# Review of a nanobody against a Thermococcus DUF5655 protein

The target was a DUF5655 domain-containing protein from Thermococcus, possibly a single domain of it. Its binding site spanned strands and loops rich in arginine.

Target sequence: MNNTNTPKYGASGYRYLRPLAEEIILKKLERVSTARNSISPFFRENYRTKHLEFVIPFKALTSMEKHVLKEAGYPERLVRGDENAGLAKAFVIDVRAVEATSPELAEAILSAYRRM

Starting nanobody (VHH, 125 residues): QVQLVESGGGSVQAGGSLRLSCAASGQILDLLAMGWFRQAPGKEREGVAALDFDDGTTYYADSVKGRFTVSLDNAKNTVYLQMNSLKPEDTALYYCAARDTYSSYFLSVGGYEYWGQGTQVTVSA

In silico complex, binder last:
């Protein structure tokens, strides 16, 4: 019941969905915003870990895209948009966690971050 | 799997200050938030302050805004509650709480799964 382990991207989900999930993530990197909000993907630094994270709000995803990411093992989280926004559902991609299973995806995320 | 130990409680006159500490140990890398709660005699436990570990956002009960500050010392895995301008109404047993699950309710008791033993704060008139 109480699962305290950090989800491993792609490790706990259906492996055959990994290529499609990664394609979705790559597409969302093209839509990244410099501002934190609830409708566009964005980058953030995790307050505690200091790791770079790519955040994809649910509003940036179709229902099928959400399903694929979830079934491929990307956990949902509650994320704040701007200062006055409430929490909304999103996928949060920790680049260091992705590196272990998909170095190519991790590099694509880092390359997109550097171009901002 | 997470253990929380509060300290820093005591007695102080109204207008005084105290700093509470909550040291976390165990499986702390999975924690998403920590908060402070309090329970006065005959009352329900209520949220006081909380910290979102993802983005550093802080939450405060209206009764303590401007007087209390929550902060994290990540190197020591310790969360603090700085309590200034204390009032007799702040007298309570103060609990530290932590969670490793997602919730939009930062000041609700039900959102937290790990709890400390409590530290007493008594504010005299």
């Amino acid at each position: 019941m109480n699962n305290t382990n950090t989800p491993k991207y792609g490790a706990s989900g259906y492996r055959y969905l990994r290529p499609l999930a990664e394609e979705i993530i790559l597409k969302k990197l093209e839509r990244v915003s410099t501002a934190r909000n609830s409708i566009s993907p964005f980058f953030r630094e995790n307050y505690r870990t200091k790791h770079l994270e790519f955040v994809i709000p649910f509003k940036a995803l179709t229902s099928m895209e959400k399903h694929v990411l979830k079934e491929a093992g990307y956990p949902e989280r509650l994320v704040r948009g701007d200062e006055n926004a409430g929490l909304a559902k999103a996928f949060v991609i920790d680049v260091r966690a992705v590196e272990a299973t998909s170095p190519e995806l991790a590099e694509a995320i880092l390359s997109a971050y550097r171009r901002m | 799997q997470v253990q929380l130990v509060e300290s820093g409680g005591g007695s102080v006159q109204a207008g005084g200050s105290l700093r509470l500490s909550c040291a976390a140990s165990g499986q702390i890398l999975d924690l998403l938030a920590m908060g402070w709660f309090r329970q006065a005699p005959g009352k329900e436990r209520e949220g006081v302050a909380a910290l979102d570990f993802d983005d550093g956002t802080t939450y405060y009960a209206d009764s303590v805004k401007g007087r209390f500050t929550v902060s994290l010392d990540n190197a020591k895995n310790t969360v603090y509650l700085q309590m200034n301008s204390l009032k007799p109404e702040d007298t309570a047993l103060y609990y530290c709480a932590a969670r490793d699950t997602y919730s939009s309710y930062f000041l609700s008791v039900g959102g937290y799964e790990y709890w400390g033993q409590g530290t007493q704060v008594t504010v005299s008139a």

Numbering is sequential along each chain, not by an antibody scheme. No binder was made or tested; all structures and binding outcomes were computed.

Initially, the binder's CDR2 aspartates D52, D54 and D55 formed salt bridges with target R36, R44, R77 and R80. CDR1 and the framework met target R48, and CDR3 reached target R77. Each round edited the parent sequence, the best design up to that point. All edits refer to the binder.

## Round 1: L31->E and Y102->D

These edits were predicted to destabilize the complex. In CDR1, L31 had hydrogen-bonded through its backbone to target R48, while Y102 in CDR3 had packed and hydrogen-bonded against R77. The variant could not be placed reliably, so adding acids near arginines was evidently not enough.

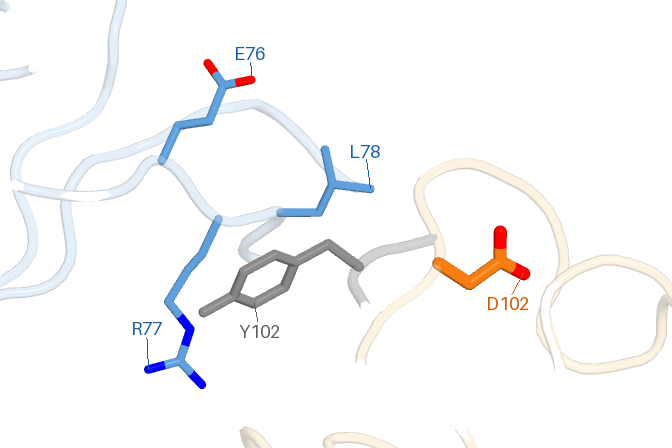
Y102->D overlaid on the parent's pose near target E76, R77 and L78, with the old side chain gray, the new one orange and target residues blue. The close-ups each come from a single predicted structure, whose polar contacts are dashed; the description keeps to bonds found in a majority of the models.

## Round 2: L32->W and Y114->T

Predicted affinity worsened with this pair. L32 in CDR1 had only grazed target R77, and Y114 in CDR3 had no lasting contact. The resulting pose was uncertain, and such sparse contacts did not explain the loss.

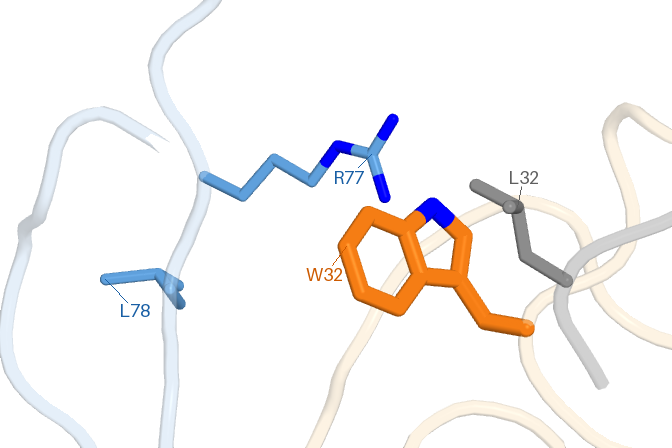
L32->W beside target R77 and L78.

## Round 3: L51->Y and D54->F

Against the parent sequence, these CDR2 edits left a poorer predicted binder. L51 had rested on target Y47. D54 had salt-bridged R44 and R77 and hydrogen-bonded to N46 and the Y47 backbone. No dependable pose emerged. Phenylalanine cannot form salt bridges, a plausible cause, though either edit may have contributed.

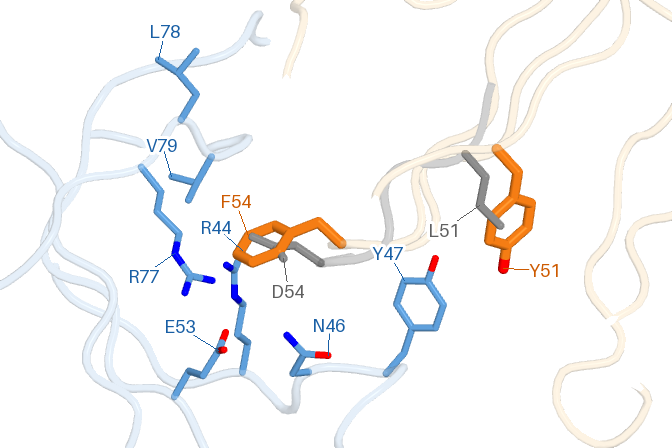
D54->F and L51->Y among target R44, N46, Y47 and R77.

## Round 4: S103->E and Y114->F

The computed outcome was a less stable complex. In CDR3, S103 had brushed target L78 and L87, while Y114 made no steady contact. Charge beside two leucines may have been unwelcome, but the variant's placement was too uncertain to tell.

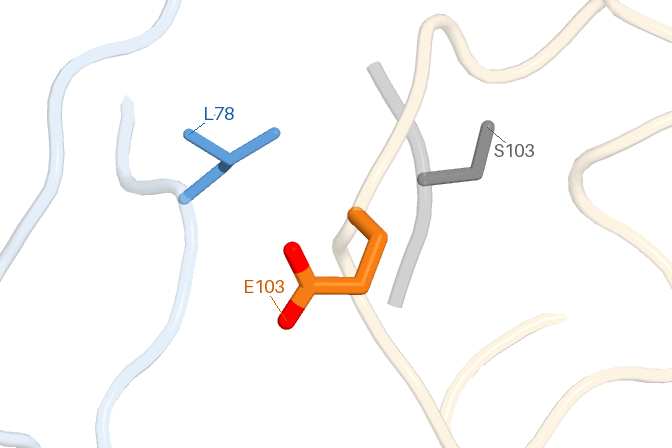
S103->E beside target L78.

## Round 5: D30->W and Y102->W

Modelled affinity fell with the two tryptophans. One removed a CDR1 acid that lightly touched target R48; the other removed the tyrosine that hydrogen-bonded to R77. Without a trustworthy pose, lost polar interactions and excess bulk could not be distinguished.

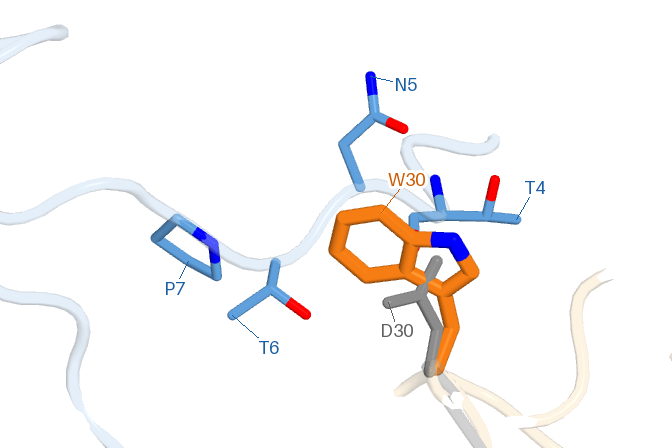
D30->W overlaid on the parent's pose near target T4, N5, T6 and P7.

## Round 6: G56->A and F106->W

This variant was expected to bind less well than the parent sequence. G56 in CDR2 had skimmed target Y47, and F106 in CDR3 had skimmed R80 and L87. Both edits added bulk, but no clear binding arrangement resulted, leaving the cause open.

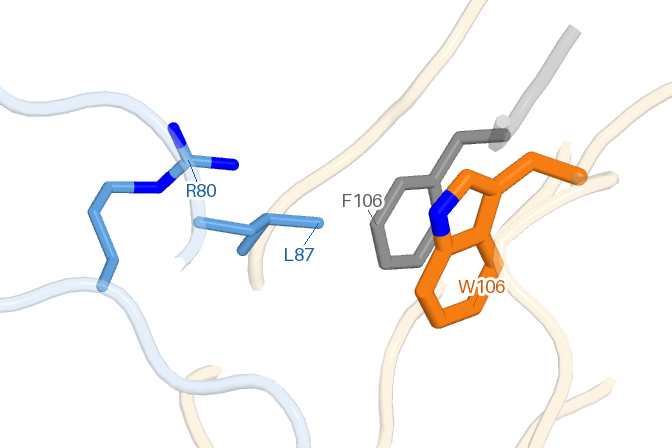
F106->W beside target R80 and L87.

## Round 7: G56->W and S103->F

The pair destabilized the modelled complex. Large rings replaced small residues at the edges of target Y47, L78 and L87, and the pose became unreliable. Glycine permits backbone angles that other residues resist, so the CDR2 loop may have depended on G56.

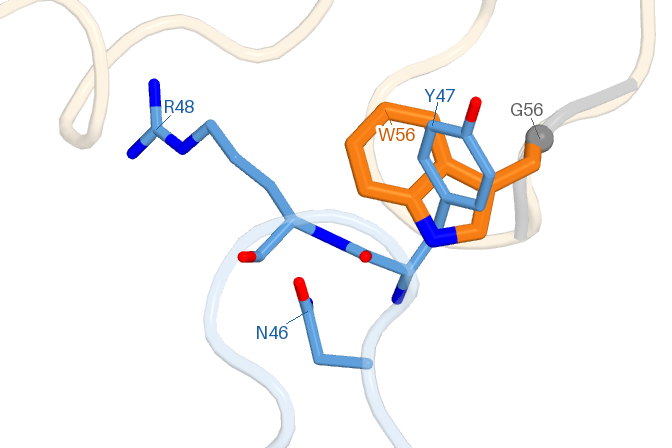
G56->W overlaid on the parent's pose near target N46, Y47 and R48.

## Round 8: Y59->M and Y102->Q

Predicted affinity improved greatly, and this variant became the parent sequence. In CDR2, M59 gave up tyrosine's hydrogen bond to target R80 and hardly met it. Q102 lost the hydrogen bond to R77 but packed against both R77 and L78 and hydrogen-bonded to the L78 backbone. Binder L29 also gained packing on target N5.

Glutamine's flexible amide suits an exposed strand backbone, which may explain the gain, although neither edit was tried alone.

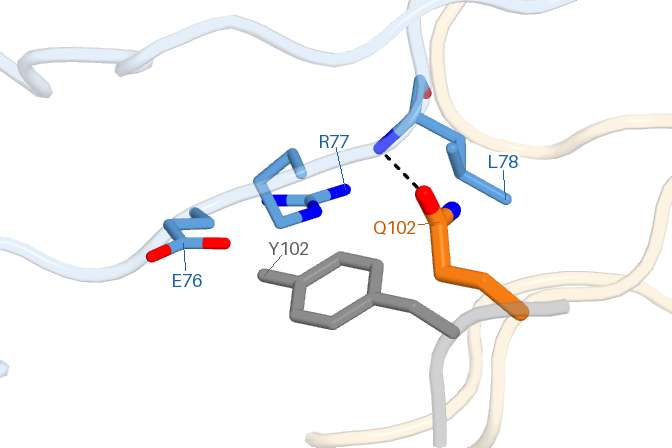
Y102->Q beside target E76, R77 and L78.

## Round 9: I28->L and G56->Y

Against the new parent sequence, these edits left a far poorer predicted binder. I28 in CDR1 had made a backbone hydrogen bond to target R48, which leucine could in principle retain. No pose was credible. As with alanine and tryptophan, losing G56 beside target Y47 was a possible cause.

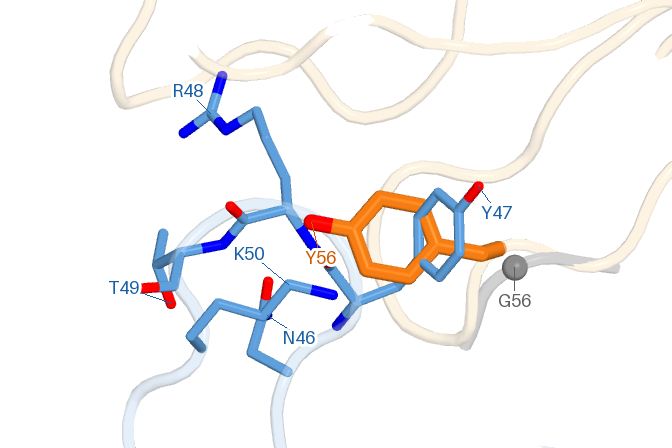
G56->Y overlaid on the parent's pose near target N46, Y47 and R48.

## Round 10: I28->T and Q102->Y

The computed complex was strongly destabilized. T28 kept the backbone bond to target R48. The restored Y102 packed on L78 but lost glutamine's backbone bond there and its packing on R77. Binder F53 gained a backbone bond with target Y47, while binder D54 came close to the like-charged target E53. The result supported glutamine at 102 without isolating it.

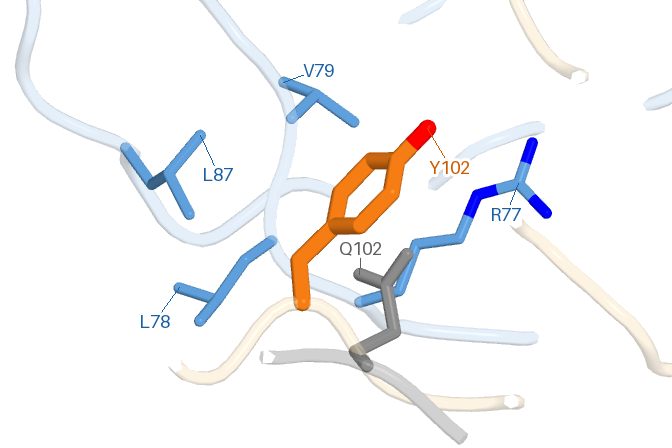
Q102->Y among target R77, L78, V79 and L87.

## Round 11: D30->W and D54->H

Predicted affinity dropped sharply, and the binder's position became uncertain. D30 had been marginal beside target R48, whereas D54 had bridged R44 and R77 and bonded to N46. Histidine, like phenylalanine, lacks the negative charge those arginines probably favored. However, D30->W had also appeared in an earlier losing pair.

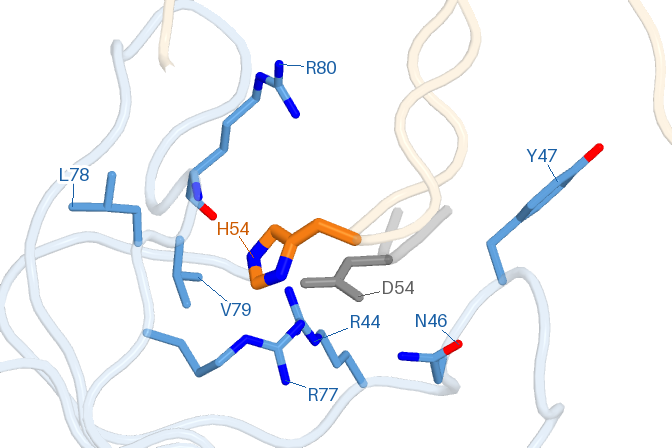
D54->H overlaid on the parent's pose among target R44, N46, Y47 and R77.

## Round 12: L29->D and Y105->L

These edits gave a better predicted binder than the parent sequence and were carried forward. D29 in CDR1 kept the backbone bond to target R48 but lost the packing on N5. Position 105 in CDR3 had no steady contact before or after. These contacts did not explain the gain; aspartate may have suited the positive surroundings, though it formed no salt bridge.

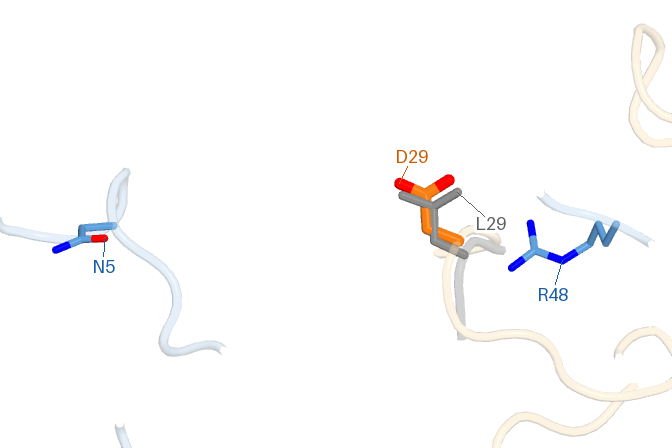
L29->D beside target N5 and R48.

## Round 13: L51->V and D52->S

The pair was predicted to destabilize the complex severely. Valine shortened the CDR2 side chain resting on target Y47, and serine removed the charge paired with R80. Either loss could have accounted for the absence of a reliable pose.

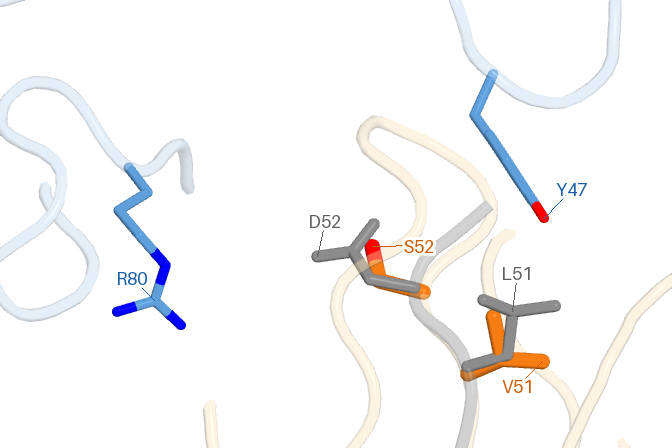
D52->S and L51->V beside target Y47 and R80.

## Round 14: D55->G and G56->S

Modelled affinity worsened greatly, with no convincing placement. D55 had salt-bridged both target R36 and R80, which glycine cannot do. Serine also replaced the glycine beside Y47, so lost charge and an altered loop shape were both plausible causes.

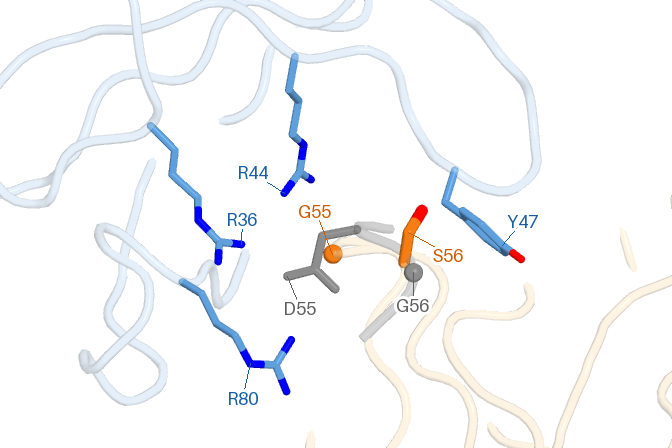
D55->G and G56->S overlaid on the parent's pose near target R36, R44, Y47 and R80.

## Round 15: L32->T and L51->F

The variant was expected to bind much less well than the parent sequence. T32 lost leucine's faint contact with target R77, while F51 still packed on Y47. Binder Q102 lost a hydrogen bond that the parent made to the target's E76 backbone, suggesting that the edits subtly shifted the fit.

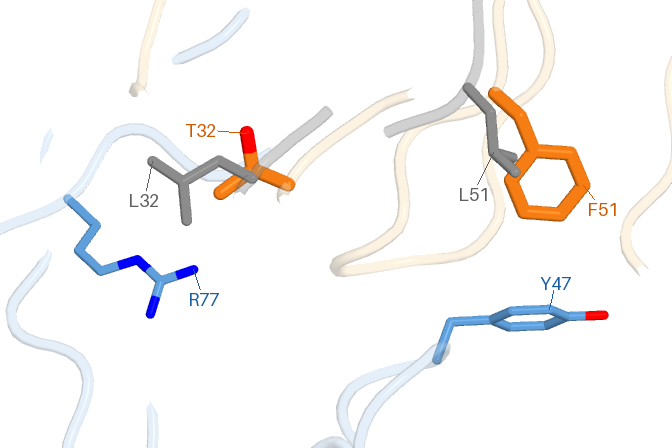
L51->F and L32->T beside target Y47 and R77.

## Round 16: T57->S and S103->D

The modelled complex became far less stable. S57 in CDR2 kept the hydrogen bond to target R80 but lost the packing, perhaps for want of threonine's methyl group. D103 only grazed L78 and L87, placing charge beside leucines as glutamate had. Binder D54 also lost its bond to target N46.

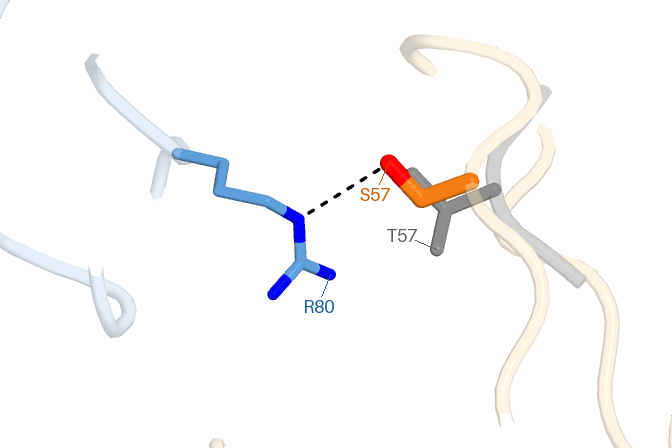
T57->S beside target R80.

## What the target wants from a binder

The best design came from round 12 and carried L29->D, Y59->M, Y102->Q and Y105->L. It was predicted to bind far better than the start, with moderate confidence in its interface.

Final sequence: QVQLVESGGGSVQAGGSLRLSCAASGQIDDLLAMGWFRQAPGKEREGVAALDFDDGTTMYADSVKGRFTVSLDNAKNTVYLQMNSLKPEDTALYYCAARDTQSSLFLSVGGYEYWGQGTQVTVSA

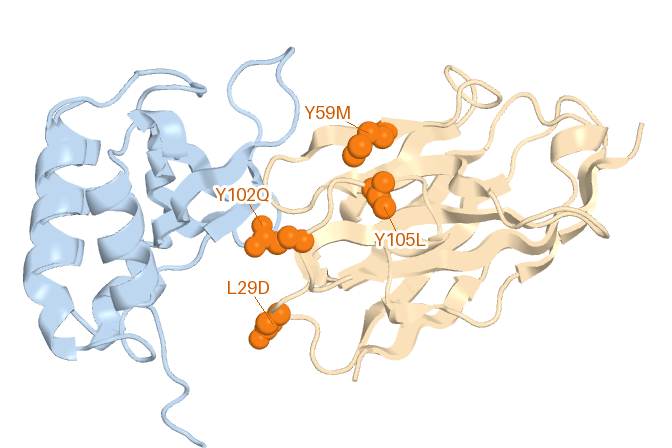
The final complex, with the target pale blue, the binder pale orange and side chains changed from the start as orange spheres.

The predictions favored an acidic CDR2, with binder D52 facing target R80, D54 facing R44 and R77, and D55 facing R36 and R80. Around these, they favored leucine at 51 against target Y47, glycine at 56, and threonine at 57 against R80.

Target R48 was held by the backbones of binder D29, L31 and F53, with framework L72 and N74 packing alongside. In CDR3, the predictions favored a flexible amide at 102, where glutamine bonded to the target's E76 and L78 backbones, while binder F106 packed on target L87.

They argued against removing the CDR2 acids, resizing L51, replacing G56, adding charge or bulk at 103, and introducing tryptophan around the rim. Because every edit came in a pair, these preferences remain inferences.